The target was a bacterial LlaJI family restriction endonuclease.

Target sequence: MSKYNLKEFLENKLKKYQSTFKNTSYDDTNNRYLCNDETTLNVYDFDKYIKENFDKSKLPSSPDAIYLENKRFYFVEFKYQKASYIESKEIKSKFEKGTNILKDMLKKFTPKDNIFIFCVVFENQRIGRYFDSRHIETNSIRFGLDELNKNLGGFYDNIITQDINFYKDNFKKLICK

Starting binder sequence: NLKELFEKLYSLSKQLFIIENAAVEVKQKIDEGDDTEENKAEYDRLIAIEDSFEDQIEEVEDEIDEEKAREAEEEGQ

Folding the sequences together gives this model.
Amino acid sequence: MSKYNLKEFLENKLKKYQSTFKNTSYDDTNNRYLCNDETTLNVYDFDKYIKENFDKSKLPSSPDAIYLENKRFYFVEFKYQKASYIESKEIKSKFEKGTNILKDMLKKFTPKDNIFIFCVVFENQRIGRYFDSRHIETNSIRFGLDELNKNLGGFYDNIITQDINFYKDNFKKLICK
Amino acid sequence: NLKELFEKLYSLSKQLFIIENAAVEVKQKIDEGDDTEENKAEYDRLIAIEDSFEDQIEEVEDEIDEEKAREAEEEGQ
């Protein structure tokens, strides 16, 4: 009885917010991009969607981007900080409020066989010009999101919290198959 | 020499990741409600150590640049 798959639904809803991982990872405080990928398709600027569709005096916190690949939905939050500086409350707020907005968007859509993934992408732990940081172990911080996901009924099938280098190697493989 | 400088760089880099992981763990305790003055002080201490290692790494990398420049000049003569 579903009239759309998730990709068709999002094309109808978020069409004018189509963007790139590069653009959605822009840090306007420091005028830099956390992610430089301009080639991945079906990326949507969720921050812009929120700013244009919600009362400016009451803007909800939200993740930066949506990415769709086949049956997989990704919410993506870029943090322009190393893991040791990140405030878990900020991530938790974006997780909770972003998920509630998504559930409201999907209330008239009956998704089936979709995989929902929440991603936190933070600054490299690498700190030197002569050292290849890609073989150094990554942080295991989860920001308390596993418990929040359980409280939301297990809405996300997976939560990934890793630095940008992890995503460069694995995000493209996972997403761009 | 360059060998000793690279060994020092690797040692400092490994110590930095240990300190970063410790800081993350204490930060998570604070964020989850265990926000005692002891935990806050420990977090501040770990961040200061992290910054110190970052400074030391930068110094070693500058020494590597200088040693490479010296070796290139000697080979050109």

All structures and effects on binding described here were computed, not measured.

The first mutant carried Phe6Leu in the binder's first helix, where the phenylalanine had rested against target Tyr130. Relative to the starting design, predicted binding was essentially unchanged, and the edit was not kept. Leu6 only grazed the tyrosine, which suggested that a ring here was dispensable.

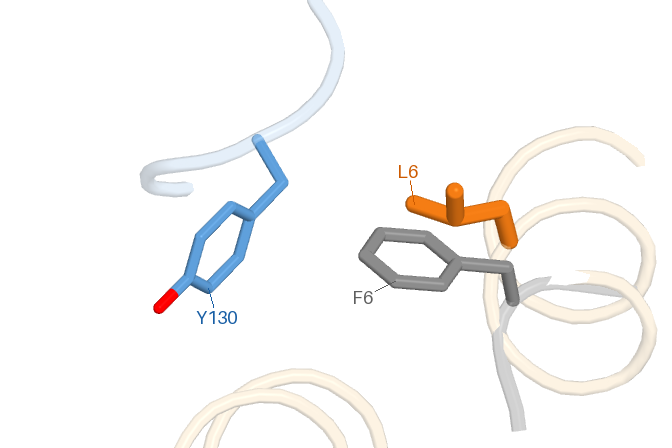
Phe6Leu beside target Tyr130, with the old side chain in gray, the new one in orange and the target in blue. Each close-up shows one of several predicted models, with close polar atoms joined by dashes; the discussion ignores those that don't recur across predictions.

Lys27Trp and Lys68Trp replaced a first-helix lysine lying against target Glu87 and a second-helix lysine lying against target Tyr130. According to the structural model, the pair decreased binding, and it was dropped. The mutant could not be placed reliably on the target, so no contacts explained the loss.

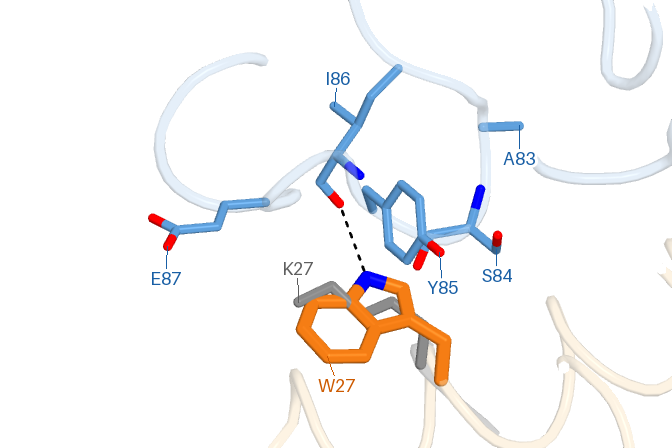
Lys27Trp with the target stretch from Ala83 to Glu87.

The binder was next changed by Leu9Trp, at a first-helix position touching target Tyr130. No net effect on binding was predicted, and Leu9 stayed. The tryptophan also reached target Phe131 and Asp132, but binder Glu61 lost hydrogen bonds to the same loop, possibly offsetting the added packing.

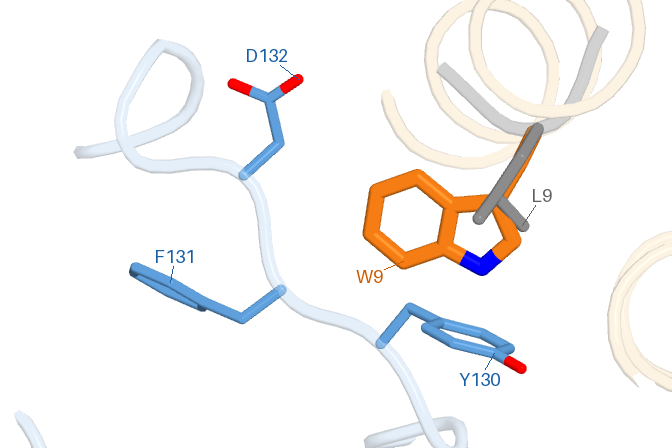
Leu9Trp with target Tyr130, Phe131 and Asp132.

Leu16Tyr and Glu20Thr came together in the first helix, where Leu16 had no consistent partner and Glu20 only skimmed target Ser84 and Gln125. With these edits, affinity was expected to increase, and the mutant became the running best. Tyr16 lay against target Gln125 and hydrogen-bonded to its backbone, and Thr20 bonded to the same glutamine. These polar contacts may have outweighed a lost salt bridge between binder Glu50 and target Lys82, though neither edit could be credited alone.

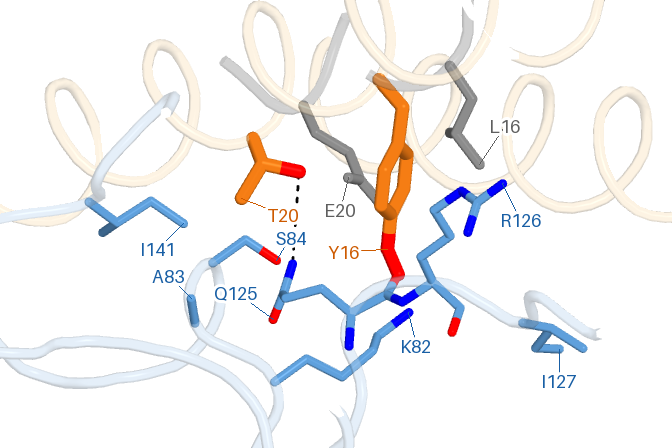
Leu16Tyr and Glu20Thr with target Lys82 to Ser84, Gln125 to Ile127, and Ile141.

Lys27Arg altered a lysine in light contact with target Ser84 to Glu87, while Ile47Ala shortened a second-helix residue resting on target Tyr85. Against the running best, modelled binding deteriorated, and both edits were discarded. No dependable arrangement of the complex emerged. Loss of hydrophobic cover on the tyrosine was a plausible cause, but it was not tested separately.

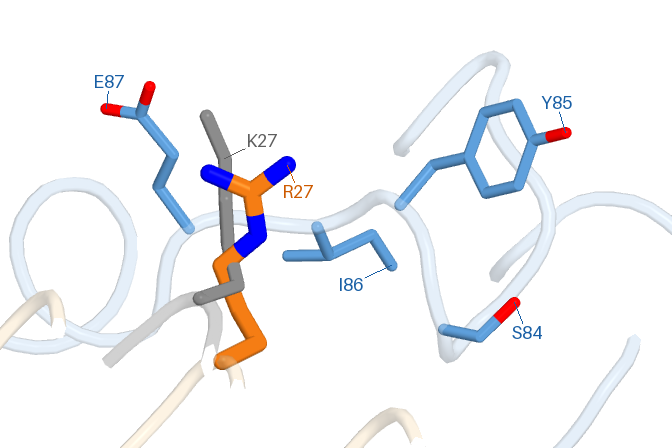
Lys27Arg with target Ser84, Tyr85, Ile86 and Glu87.

The next mutant combined Tyr16Glu with Asp31Lys. Tyr16 had engaged target Gln125, while Asp31, further along the first helix, sat against target Glu87 and hydrogen-bonded to the backbone of target Ser88. The model indicated a large decrease in binding, so the running best stood. The binder's position was uncertain, leaving open which of the two replacements mattered.

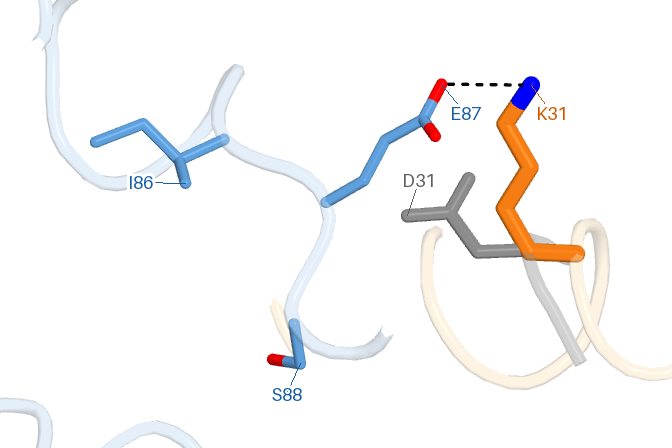
Asp31Lys with target Ile86, Glu87 and Ser88.

Asp31Leu put a hydrocarbon side chain at that same site, and the accompanying Glu50Asp shortened a second-helix residue hydrogen-bonded to target Ser84 and Gln125. What followed was a severe impairment of predicted binding, and neither edit was retained. The model gave no trustworthy complex. A leucine side chain cannot accept a hydrogen bond and aspartate has less reach than glutamate, so either edit might have contributed.

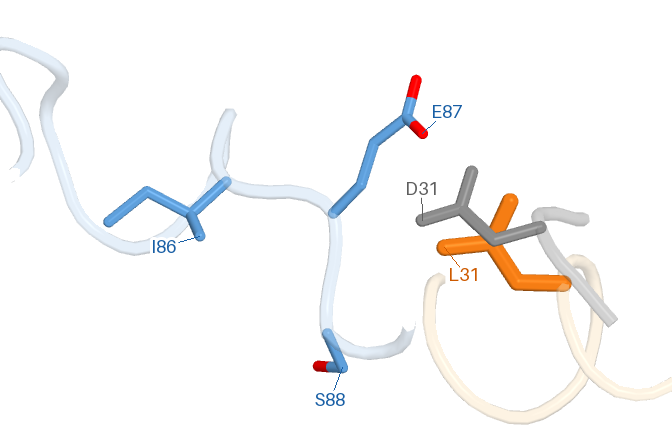
Asp31Leu with target Ile86, Glu87 and Ser88.

Tyr10Ile replaced a first-helix ring touching target Phe131, and Lys27Leu replaced the lysine loosely apposed to target Ser84 to Glu87. Affinity was expected to stay about where it was, and the running best remained. Ile10 preserved the phenylalanine contact and Leu27 settled on target Tyr85. Binder Glu50 regained its salt bridge to target Lys82 while binder Thr20 lost its hydrogen bond, apparently an even exchange.

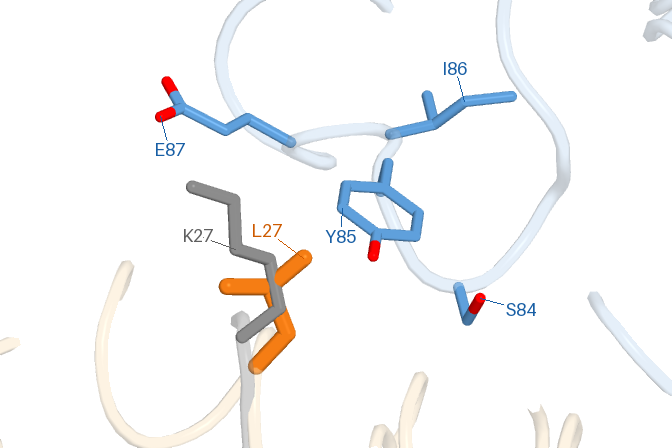
Lys27Leu with target Ser84, Tyr85, Ile86 and Glu87.

Ser13Tyr was paired with Glu61Asn. Ser13, in the first helix, had scarcely reached target Ile136. Glu61, in the second, had lain along target Gly128 to Tyr130, bonding to the backbone and forming a salt bridge with Arg129. Relative to the running best, predicted binding improved greatly, and both edits were carried forward. Tyr13 met target Phe131 and His135 and hydrogen-bonded to the backbone of target Ile127, while Asn61 bonded to the target backbone at Ile127, Arg129 and Tyr130. The ring probably filled space that serine left empty, and the amide could both donate and accept hydrogen bonds, but their separate contributions were unknown.

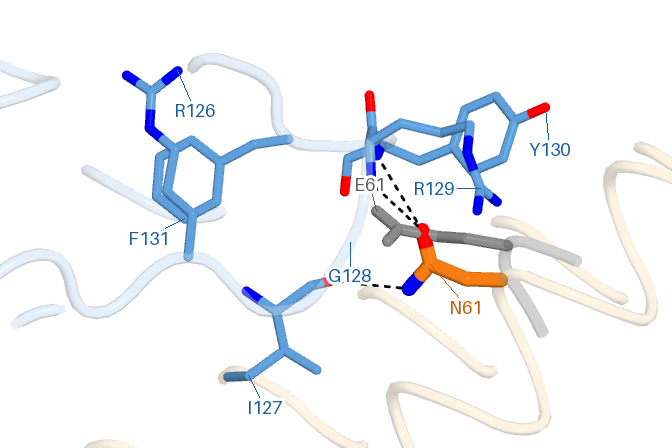
Glu61Asn with the target loop from Arg126 to Phe131.

Thr20Glu restored the starting residue at a position where threonine now only brushed target Ala83, Ser84, Gln125 and Ile141. According to the model, binding increased, making this mutant the running best. Glu20 fitted against target Ala83 and Ile141 despite the nearby negative charge of target Asp163. Binder Tyr16 also gained a hydrogen bond to target Asn124, and binder Phe17 reached target Ile127. The longer side chain seemed to seat the helix better, at least in this background.

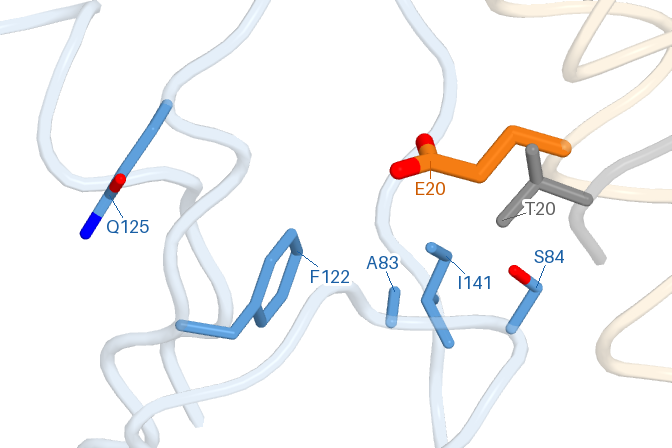
Thr20Glu with target Ala83, Ser84, Phe122, Gln125 and Ile141.

Leu9Lys and Asn21Glu introduced charges at first-helix positions in faint contact with target Tyr130 and Ile141, respectively. The computed consequence was a large impairment of binding, and the pair was set aside. The complex was too uncertain to interpret, although charges beside those largely nonpolar side chains could have been costly.

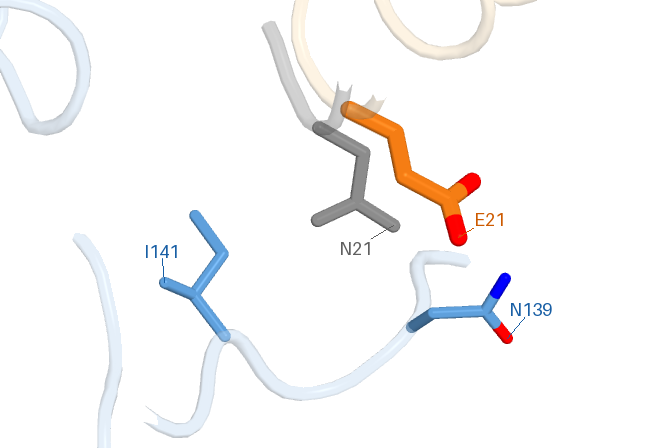
Asn21Glu, overlaid on the earlier design's pose, with target Asn139 and Ile141.

Tyr16Gln and Ile47Asn placed amides at two contact sites. Tyr16 had bonded to target Asn124 and leaned on target Ile127, and Ile47 had covered target Tyr85. With both edits, affinity was expected to fall sharply, and neither was adopted. Gln16 found no stable partner, Asn47 traded the tyrosine contact for a hydrogen bond to target Ser84, and binder Glu50 lost its salt bridge to target Lys82. The new bond apparently could not make up for those losses.

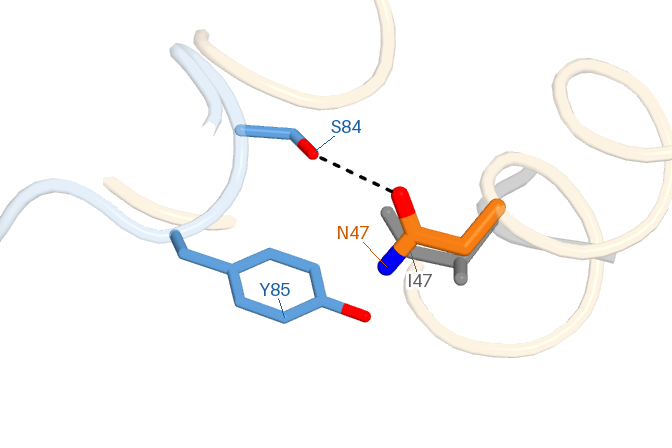
Ile47Asn with target Ser84 and Tyr85.

Asp31Lys was then tried alone. The aspartate had sat against like-charged target Glu87, hydrogen-bonding to the backbone of target Ser88 and, through its own backbone, to target Lys89. Compared with the running best, predicted binding deteriorated greatly, and Asp31 stayed. Lys31 formed a salt bridge with target Glu87, but the hydrogen bonds disappeared, as did the contact of binder Gln28 with target Phe143. Anchoring the start of the target helix at Ser88 probably mattered more than matching the neighbouring charge.

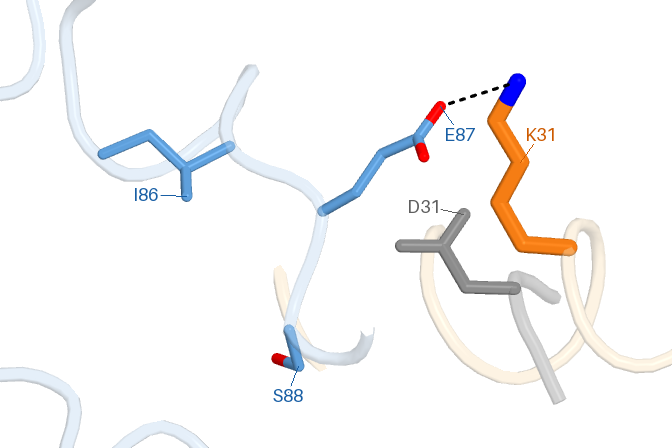
Asp31Lys as a single edit, with target Ile86, Glu87 and Ser88.

Val24Leu enlarged a first-helix residue nestled among target Ala83, Ser84, Ile141 and Phe143. The structural model showed much weaker binding, and the valine was retained. Leu24 touched only Ala83 and Ser84 of that group, binder Gln28 left target Phe143, and binder Asp31 lost its bond to target Ser88. Leucine likely fitted the recess poorly and displaced this end of the helix.

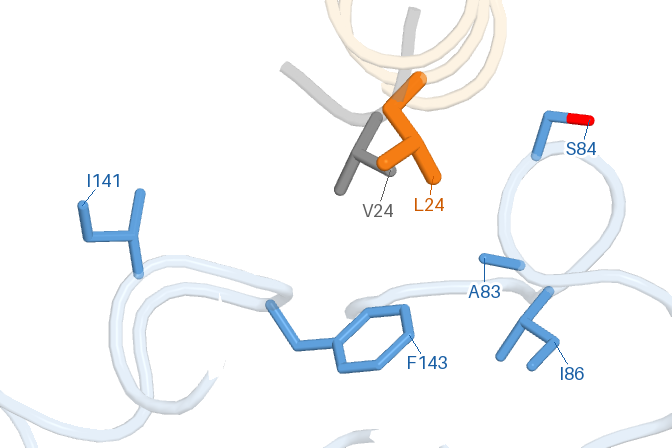
Val24Leu with target Ala83, Ser84, Ile86, Ile141 and Phe143.

Asp31Tyr and Asn61Phe put aromatic rings in place of the aspartate bonded to target Ser88 and the asparagine now resting on target Arg129 and Tyr130. A large impairment of binding was predicted, and the mutant was rejected. Tyr31 lay against target Glu87 and Lys89 without the former hydrogen bonds, Phe61 additionally reached target Phe131, and binder Gln28 again lost target Phe143. The missing bonds fitted the other results at position 31, though a cost from Phe61 could not be excluded.

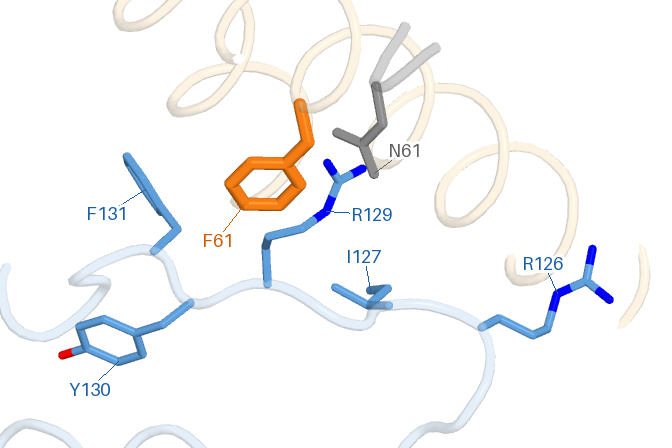
Asn61Phe with target Arg126, Ile127, Arg129, Tyr130 and Phe131.

The best design overall was the one obtained with Thr20Glu, which differed from the start by Ser13Tyr, Leu16Tyr and Glu61Asn. Its predicted binding was far better than the start's, and its interface was modelled with confidence.

Final binder sequence: NLKELFEKLYSLYKQYFIIENAAVEVKQKIDEGDDTEENKAEYDRLIAIEDSFEDQIEEVNDEIDEEKAREAEEEGQ

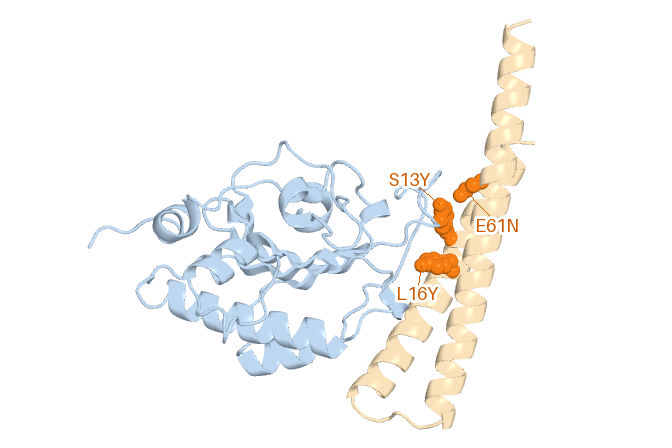
The whole final complex, with the target in pale blue, the binder in pale orange and the side chains that differ from the start as orange spheres.

The predictions favored an aromatic face on the binder's first helix. Tyr13 and Tyr16 combined packing on target Ile127 with hydrogen bonds to the surrounding loop, although each arrived with a second edit. Binder Phe17, never varied, lay against target Ile127, Phe131, Ile136, Thr138 and Phe166. Single edits gave the clearest preferences: glutamate over threonine at binder position 20, compact valine over leucine at 24, and aspartate over lysine at 31, where it bonded to the target backbone.

On the second helix, the favored design had hydrophobic Ile47 on target Tyr85 and small, neutral Asn61 beside target Arg129 and Tyr130. Acidic binder residues, including Glu50, Glu54, Glu58, Asp62 and Asp65, paired with target Lys82, Arg126 and Arg129. Hydrophobic exchanges at binder positions 6, 9 and 10 brought no predicted gain. The predictions argued against enlarging Val24 or replacing Asp31 and, with less certainty about the individual edits, against stripping the large side chains from positions 16 and 47 or adding charges at 9 and 21.